Side-chain replacements in a minibinder against a DUF493 protein

The target was a DUF493 domain-containing protein from Chitinibacteraceae. Its site combined helices, strands and loops into a hydrophobic surface bordered by polar and charged side chains.

Target sequence: MTKTTSPQSLPASARLEDLLDFPALIPAKAVSHKGVARDEFHTALLELTILHVPGFHGELISIRESSSGNYYSATLSVTVETADQFRALDAALRAHPLVKLVL

Starting binder, 75 residues: SPDEKIVKEILEVFLYSMGKVEKPKEKKIYEKYLKKLLKQIKKNSDAKENVKKMLDLFDDMNEEVMELEEIEEAN

Structure prediction before any mutation:
């Protein structure tokens, strides 16, 4: 008996490719560490996102202060063309030293 | 509609992010907010309003996660 299964699997990343209709407009959410300055956070997010999303610009970032006033929450209005592009941006955001949470 | 597509995509990105959460207490916060997101979509047919409300729920959830992290760092 030979195993006839395809190499297909359904991990969380494979589900994203199956579930999004690209190009996809995604309001990505990034939360700063406590004590990060608003302008510093905005600049970091802009520079990072431009590397992954051609045509992205600063007016596509909306930043609000947390209710405690201790950190910032940014919404990035990104249009991604592929799941790989989204995964790369998501990983880069999660790895950035000024970013505490990504959603 | 374009707004209905965005509602679906917000939900799918939420599920993607939830799948990356390793800490059990943080995962329970995500599960609580998944229920809130689904309830919001179910109770309201206005997709544009749903997008706005869902992003507000993300902010609420992230404040709970940040509070949890602060408590655990103090312990």
């Amino acid at each position: 008996m030979t195993k006839t299964t395809s190499p297909q699997s359904l991990p969380a990343s494979a589900r994203l490719e199956d579930l999004l209709d690209f190009p996809a407009l995604i309001p990505a959410k990034a939360v700063s560490h406590k004590g990060v300055a608003r302008d510093e956070f905005h600049t970091a997010l802009l520079e990072l996102t431009i590397l992954h999303v051609p045509g992205f610009h600063g007016e596509l970032i909306s930043i609000r202060e947390s209710s405690s006033g201790n950190y910032y929450s940014a919404t990035l209005s990104v249009t991604v063309e592929t799941a790989d592009q989204f995964r790369a941006l998501d990983a880069a955001l999660r790895a950035h030293p000024l970013v505490k949470l990504v959603l | 509609s374009p707004d209905e597509k965005i509602v679906k995509e917000i939900l799918e990105v939420f599920l993607y992010s939830m799948g990356k959460v390793e800490k059990p207490k943080e995962k329970k916060i995500y599960e609580k907010y998944l229920k809130k997101l689904l309830k919001q979509i179910k109770k309201n047919s206005d997709a544009k309003e749903n997008v706005k409300k869902m992003l507000d729920l993300f902010d609420d959830m992230n404040e709970e996660v940040m509070e949890l992290e602060e408590i655990e760092e103090a312990n």

Binder helix 1 lay against target L19, L20, I26 and F86, while helix 3 met target K29, V31, R64 and L101. No experiment supported the structures or outcomes described here; all were computed. Each design was made from the best so far, called the current lead, and compared with it. Replacements always refer to the binder.

1. E69K reversed the charge of a helix 3 glutamate that formed a salt bridge with target K100. Predicted binding was improved, and this design became the current lead. The new lysine packed against target K100. Lysine's long hydrocarbon stem allows such packing, but the contacts did not explain why it outperformed a salt bridge.

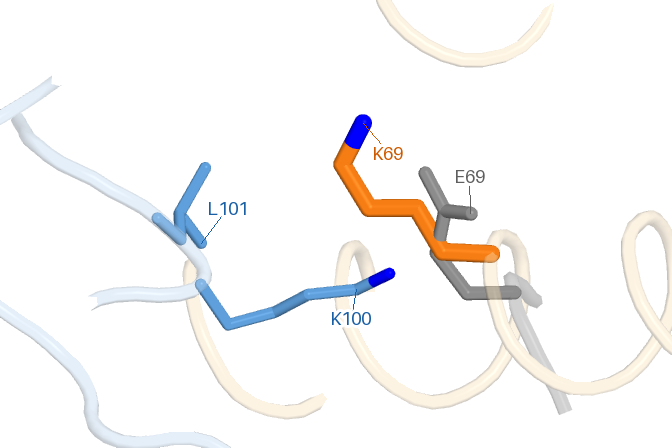
E69K beside target K100 and L101, with the old side chain gray, the new one orange and target residues blue. The close-ups each come from a single predicted structure, whose polar contacts are dashed; only those that persist from model to model count as bonds in the text.

2. E12V replaced a helix 1 glutamate that rested on target L19. The design ranked higher, and the replacement was kept. Valine touched both L19 and L20 of the target, and a small hydrophobic group probably suited these leucines better than a carboxylate, which is costly to remove from water.

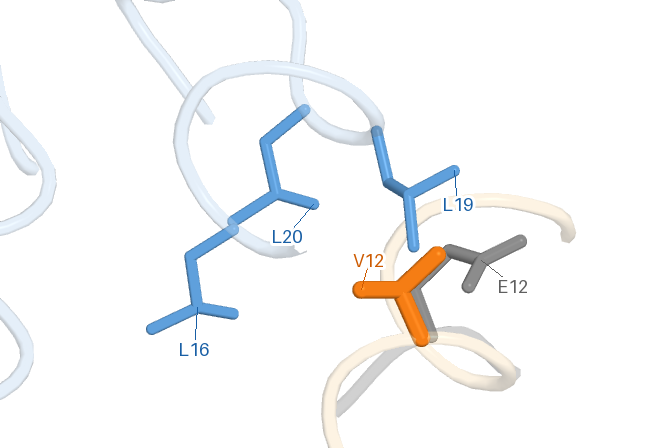
E12V with target L16, L19 and L20.

3. E9Y+F58I changed a helix 1 glutamate lying against target L20 and A24, and a helix 3 phenylalanine against target K29 and L103. The pair was expected to enhance affinity and was carried forward. Tyrosine kept the old contacts, reached target I26 and hydrogen-bonded to the backbone of target D21; isoleucine retained only target L103. Binder I6, K8 and L55 gained packing, while binder K5 lost its backbone hydrogen bonds to the target. Better hydrophobic fit may have helped, but neither replacement could be credited alone.

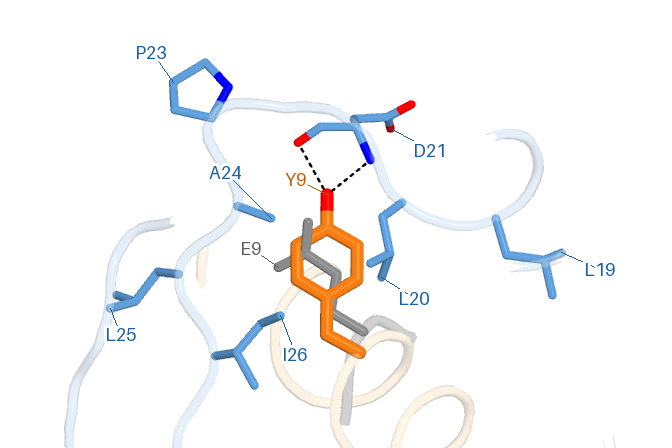
E9Y among target L20, D21, A24 and I26.

4. Y9A removed the ring that contacted target L20, D21, A24 and I26. Predicted binding was essentially unchanged, and the current lead kept tyrosine. Alanine only grazed the target, so the ring appeared dispensable. The preceding gain may therefore have come from removing the glutamate, from F58I, or from both.

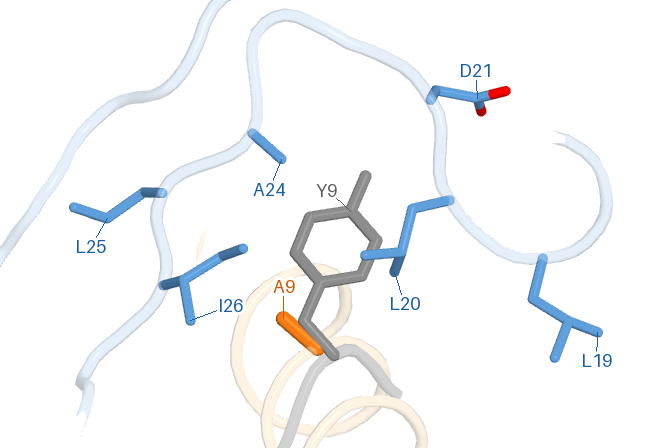
Y9A with target L20, A24, L25 and I26.

5. Y16F+E63V altered both contact helices. Binder Y16 had nestled among target A12, L16, F86, R87 and D90, while binder E63 touched target S66 and hydrogen-bonded to the side chain and backbone of target S67. Predicted binding was greatly reduced, and the pair was dropped. The binder shifted, leaving phenylalanine against target L10 and valine scarcely reaching target S66. Losing the hydroxyl, the carboxylate or both may have removed a polar anchor.

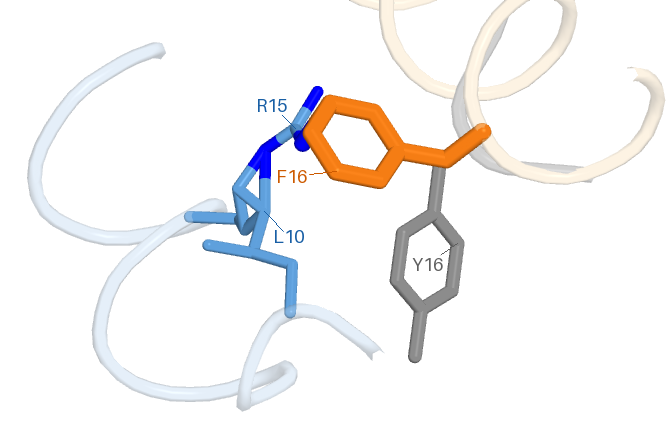
Y16F near target L10 and R15, with the old binder laid onto the new pose.

6. Y9N+M18L replaced, in helix 1, the tyrosine lying on target L20, A24 and I26 and a methionine touching target Q8. The design ranked about level and was set aside. Asparagine kept target L20 and hydrogen-bonded to the backbone of target L25, while leucine made no lasting contact. Again, position 9 seemed to tolerate a smaller, uncharged residue.

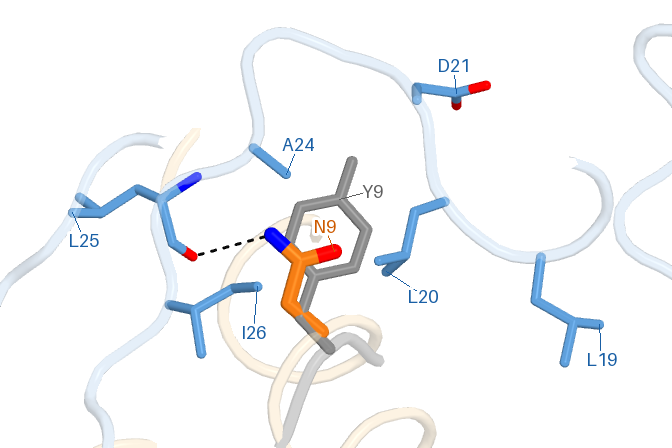
Y9N beside target L20, D21 and L25.

7. L15E put a charge on helix 1, where leucine had only brushed target Q8, S9 and L10. Predicted affinity stayed about the same, so the current lead stood. Glutamate did not consistently reach the target, and the leucine had probably contributed little.

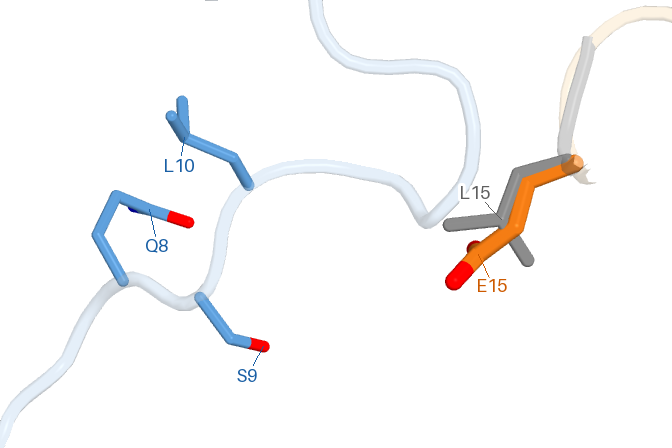
L15E near target Q8, S9 and L10.

8. K8W+L15W placed large aromatic rings on helix 1. Binder K8 had packed against target L19 and hydrogen-bonded to its backbone; L15 had skimmed the target loop around S9. The pair was expected to leave affinity unchanged and was not kept. Binder W8 preserved the hydrogen bond, and W15 lay against target P7, L10 and L19. Extra packing at this edge apparently brought no net benefit.

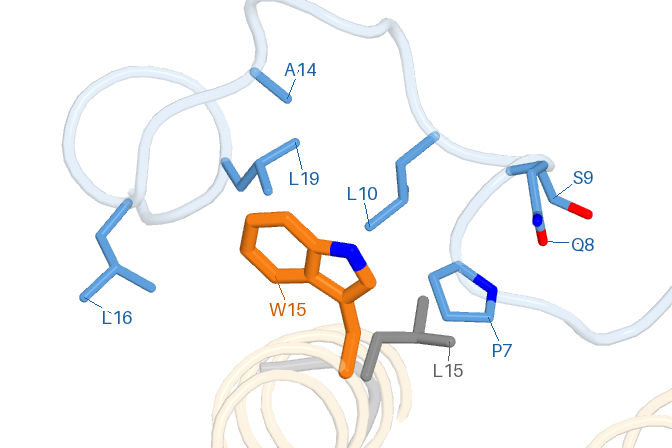
L15W with target P7, L10 and L19.

9. E22V replaced a binder loop glutamate that had no stable target contact. The ranking hardly moved, and glutamate stayed. Valine found no partner either, which probably explained the indifference.

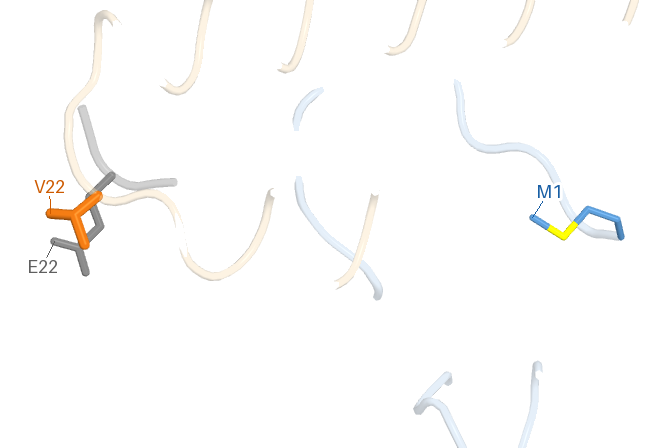
E22V with target M1.

10. L15I+E31D changed the leucine near target Q8, S9 and L10 and shortened a helix 2 glutamate resting on target Q8. Predicted binding was unchanged, as was the current lead. Neither new residue held a contact, suggesting that this target loop offered the old ones little.

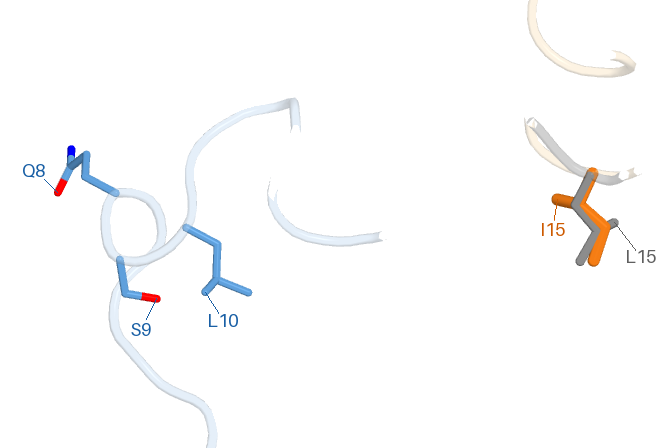
L15I beside target Q8, S9 and L10.

11. E63Y replaced the helix 3 glutamate that hydrogen-bonded to target S67. This design was expected to be a much weaker binder and was discarded. Tyrosine lay against target S66 and Y71, but the bonds to S67 vanished, the binder moved, and binder K8 and Y9 lost their hydrogen bonds to the target backbone. The carboxylate probably held the binder in register, a role that would also fit the result with valine in design 5.

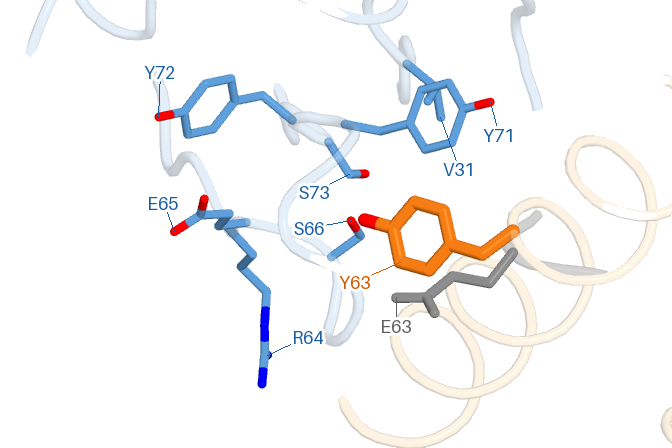
E63Y among target R64, S66 and Y71.

12. L15E+E22D combined a charge in place of the leucine bordering target Q8, S9 and L10 with a shorter acid at a loop position lacking regular contacts. The design ranked far lower and was not retained. Neither acid engaged the target, yet the pose changed, and binder K8 lost target L19. The local contacts did not explain this. Since L15E alone had been neutral, E22D or the combination was presumably responsible.

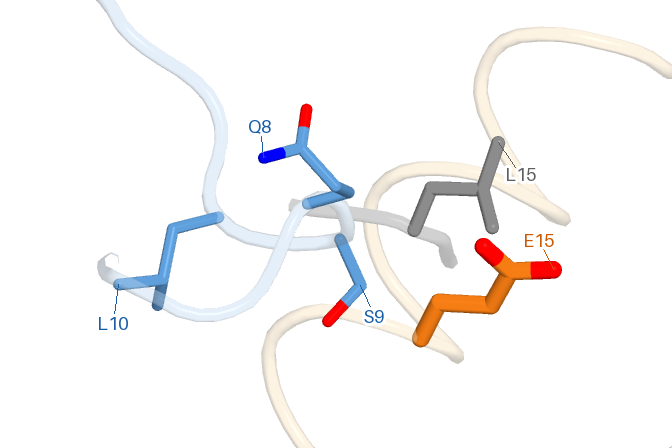
L15E with target Q8, S9 and L10.

13. K20Q removed the charge of a helix 1 lysine lying against target R94. No real change in affinity was predicted, and lysine remained. Glutamine hydrogen-bonded to target D90 instead, perhaps gaining little because water competes for such bonds.

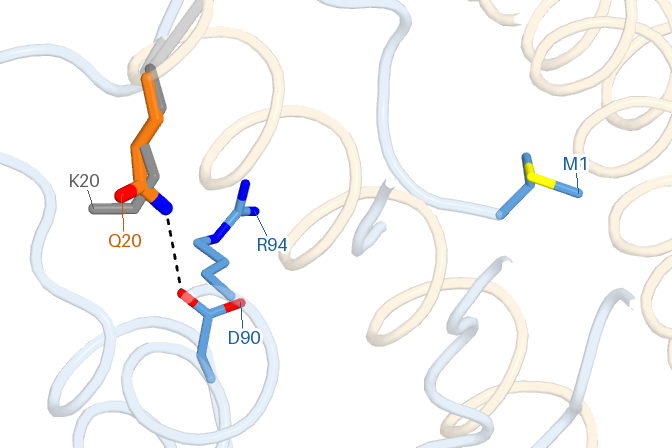
K20Q beside target D90 and R94.

14. V13I enlarged a helix 1 valine seated among target I26, F86 and L103. The design ranked alongside the current lead without displacing it. Isoleucine touched the same residues, so the patch seemed to accept an extra carbon without rewarding it.

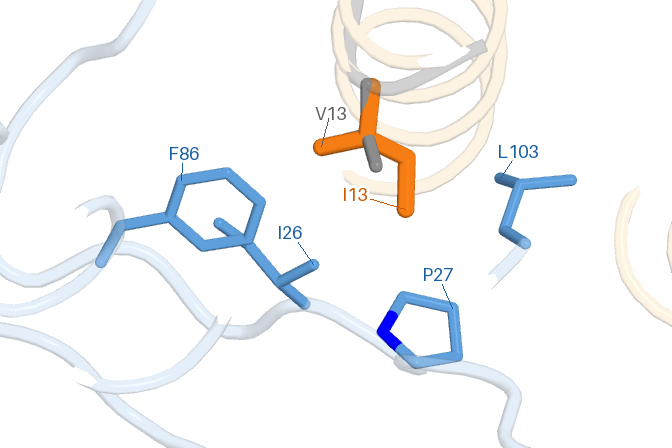
V13I among target I26, P27, F86 and L103.

15. K20N exchanged the lysine on target R94 for a short amide. Predicted binding was much the same, and the replacement was not adopted. Asparagine hardly reached target R94, and binder Y16 lost contact with target D90. As with glutamine, the lysine appeared nonessential.

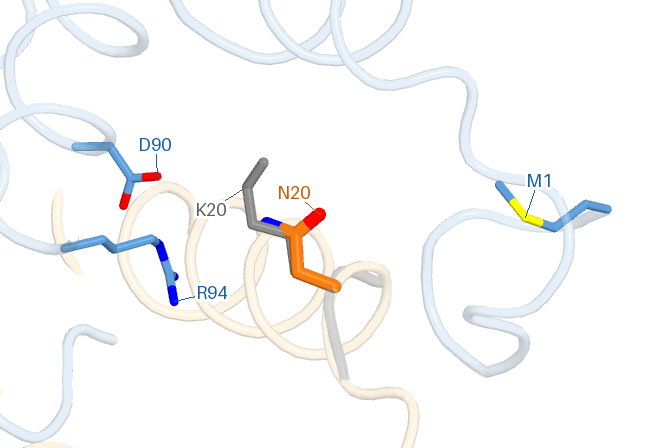
K20N near target D90 and R94.

16. P2K+N44S changed the start of helix 1 and a binder loop, neither in sustained contact with the target. The ranking was about equal, and the current lead was retained. The new residues also lacked target partners, the likely reason for the neutral result.

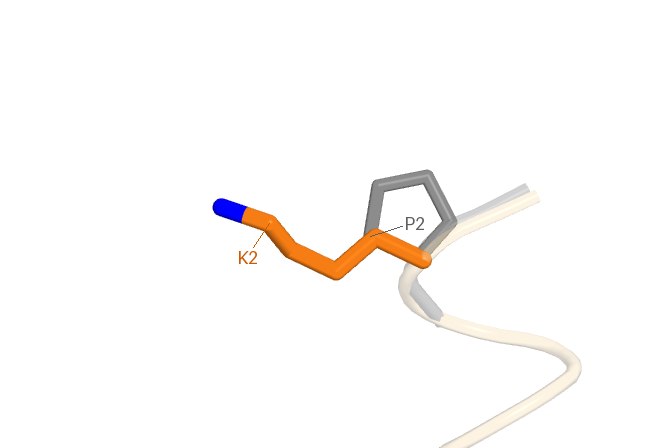
P2K, with no target residue close enough to be drawn.

The best design overall was design 3, carrying E9Y+E12V+F58I+E69K. It ranked far higher than the start, and its interface was predicted with confidence.

Final sequence: SPDEKIVKYILVVFLYSMGKVEKPKEKKIYEKYLKKLLKQIKKNSDAKENVKKMLDLIDDMNEEVMELKEIEEAN

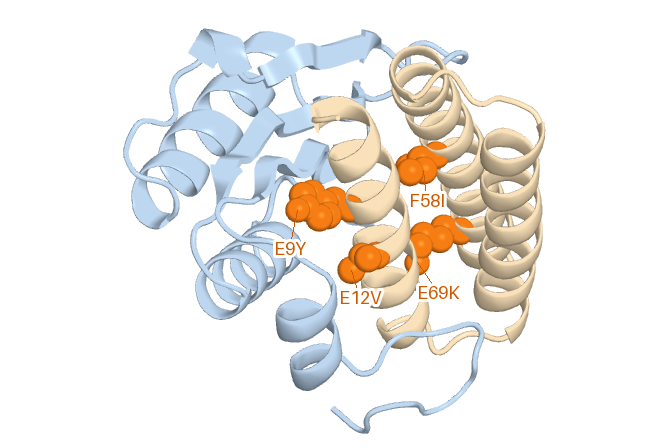
The final complex, with the target pale blue, the binder pale orange and side chains differing from the start as orange spheres.

The predictions favored a hydrophobic face on binder helix 1: valine at 12 against target L19 and L20, valine or isoleucine at 13 against target I26 and F86, and an uncharged residue, large or small, at 9. Binder Y16 was best preserved, although it was never replaced alone.

On helix 3, they favored glutamate at 63 for hydrogen bonding to target S67, and lysine over glutamate at 69. Binder I58 and M66 covered target L103, V31 and L101, while binder D56, D59, E70 and E73 paired with basic target residues, though these contributions were not isolated. Positions 8, 15 and 20 offered no predicted gain. The changes to avoid were trading the carboxylate at 63 for an aromatic ring, and the pairs Y16F+E63V and L15E+E22D, each of which shifted the modelled pose.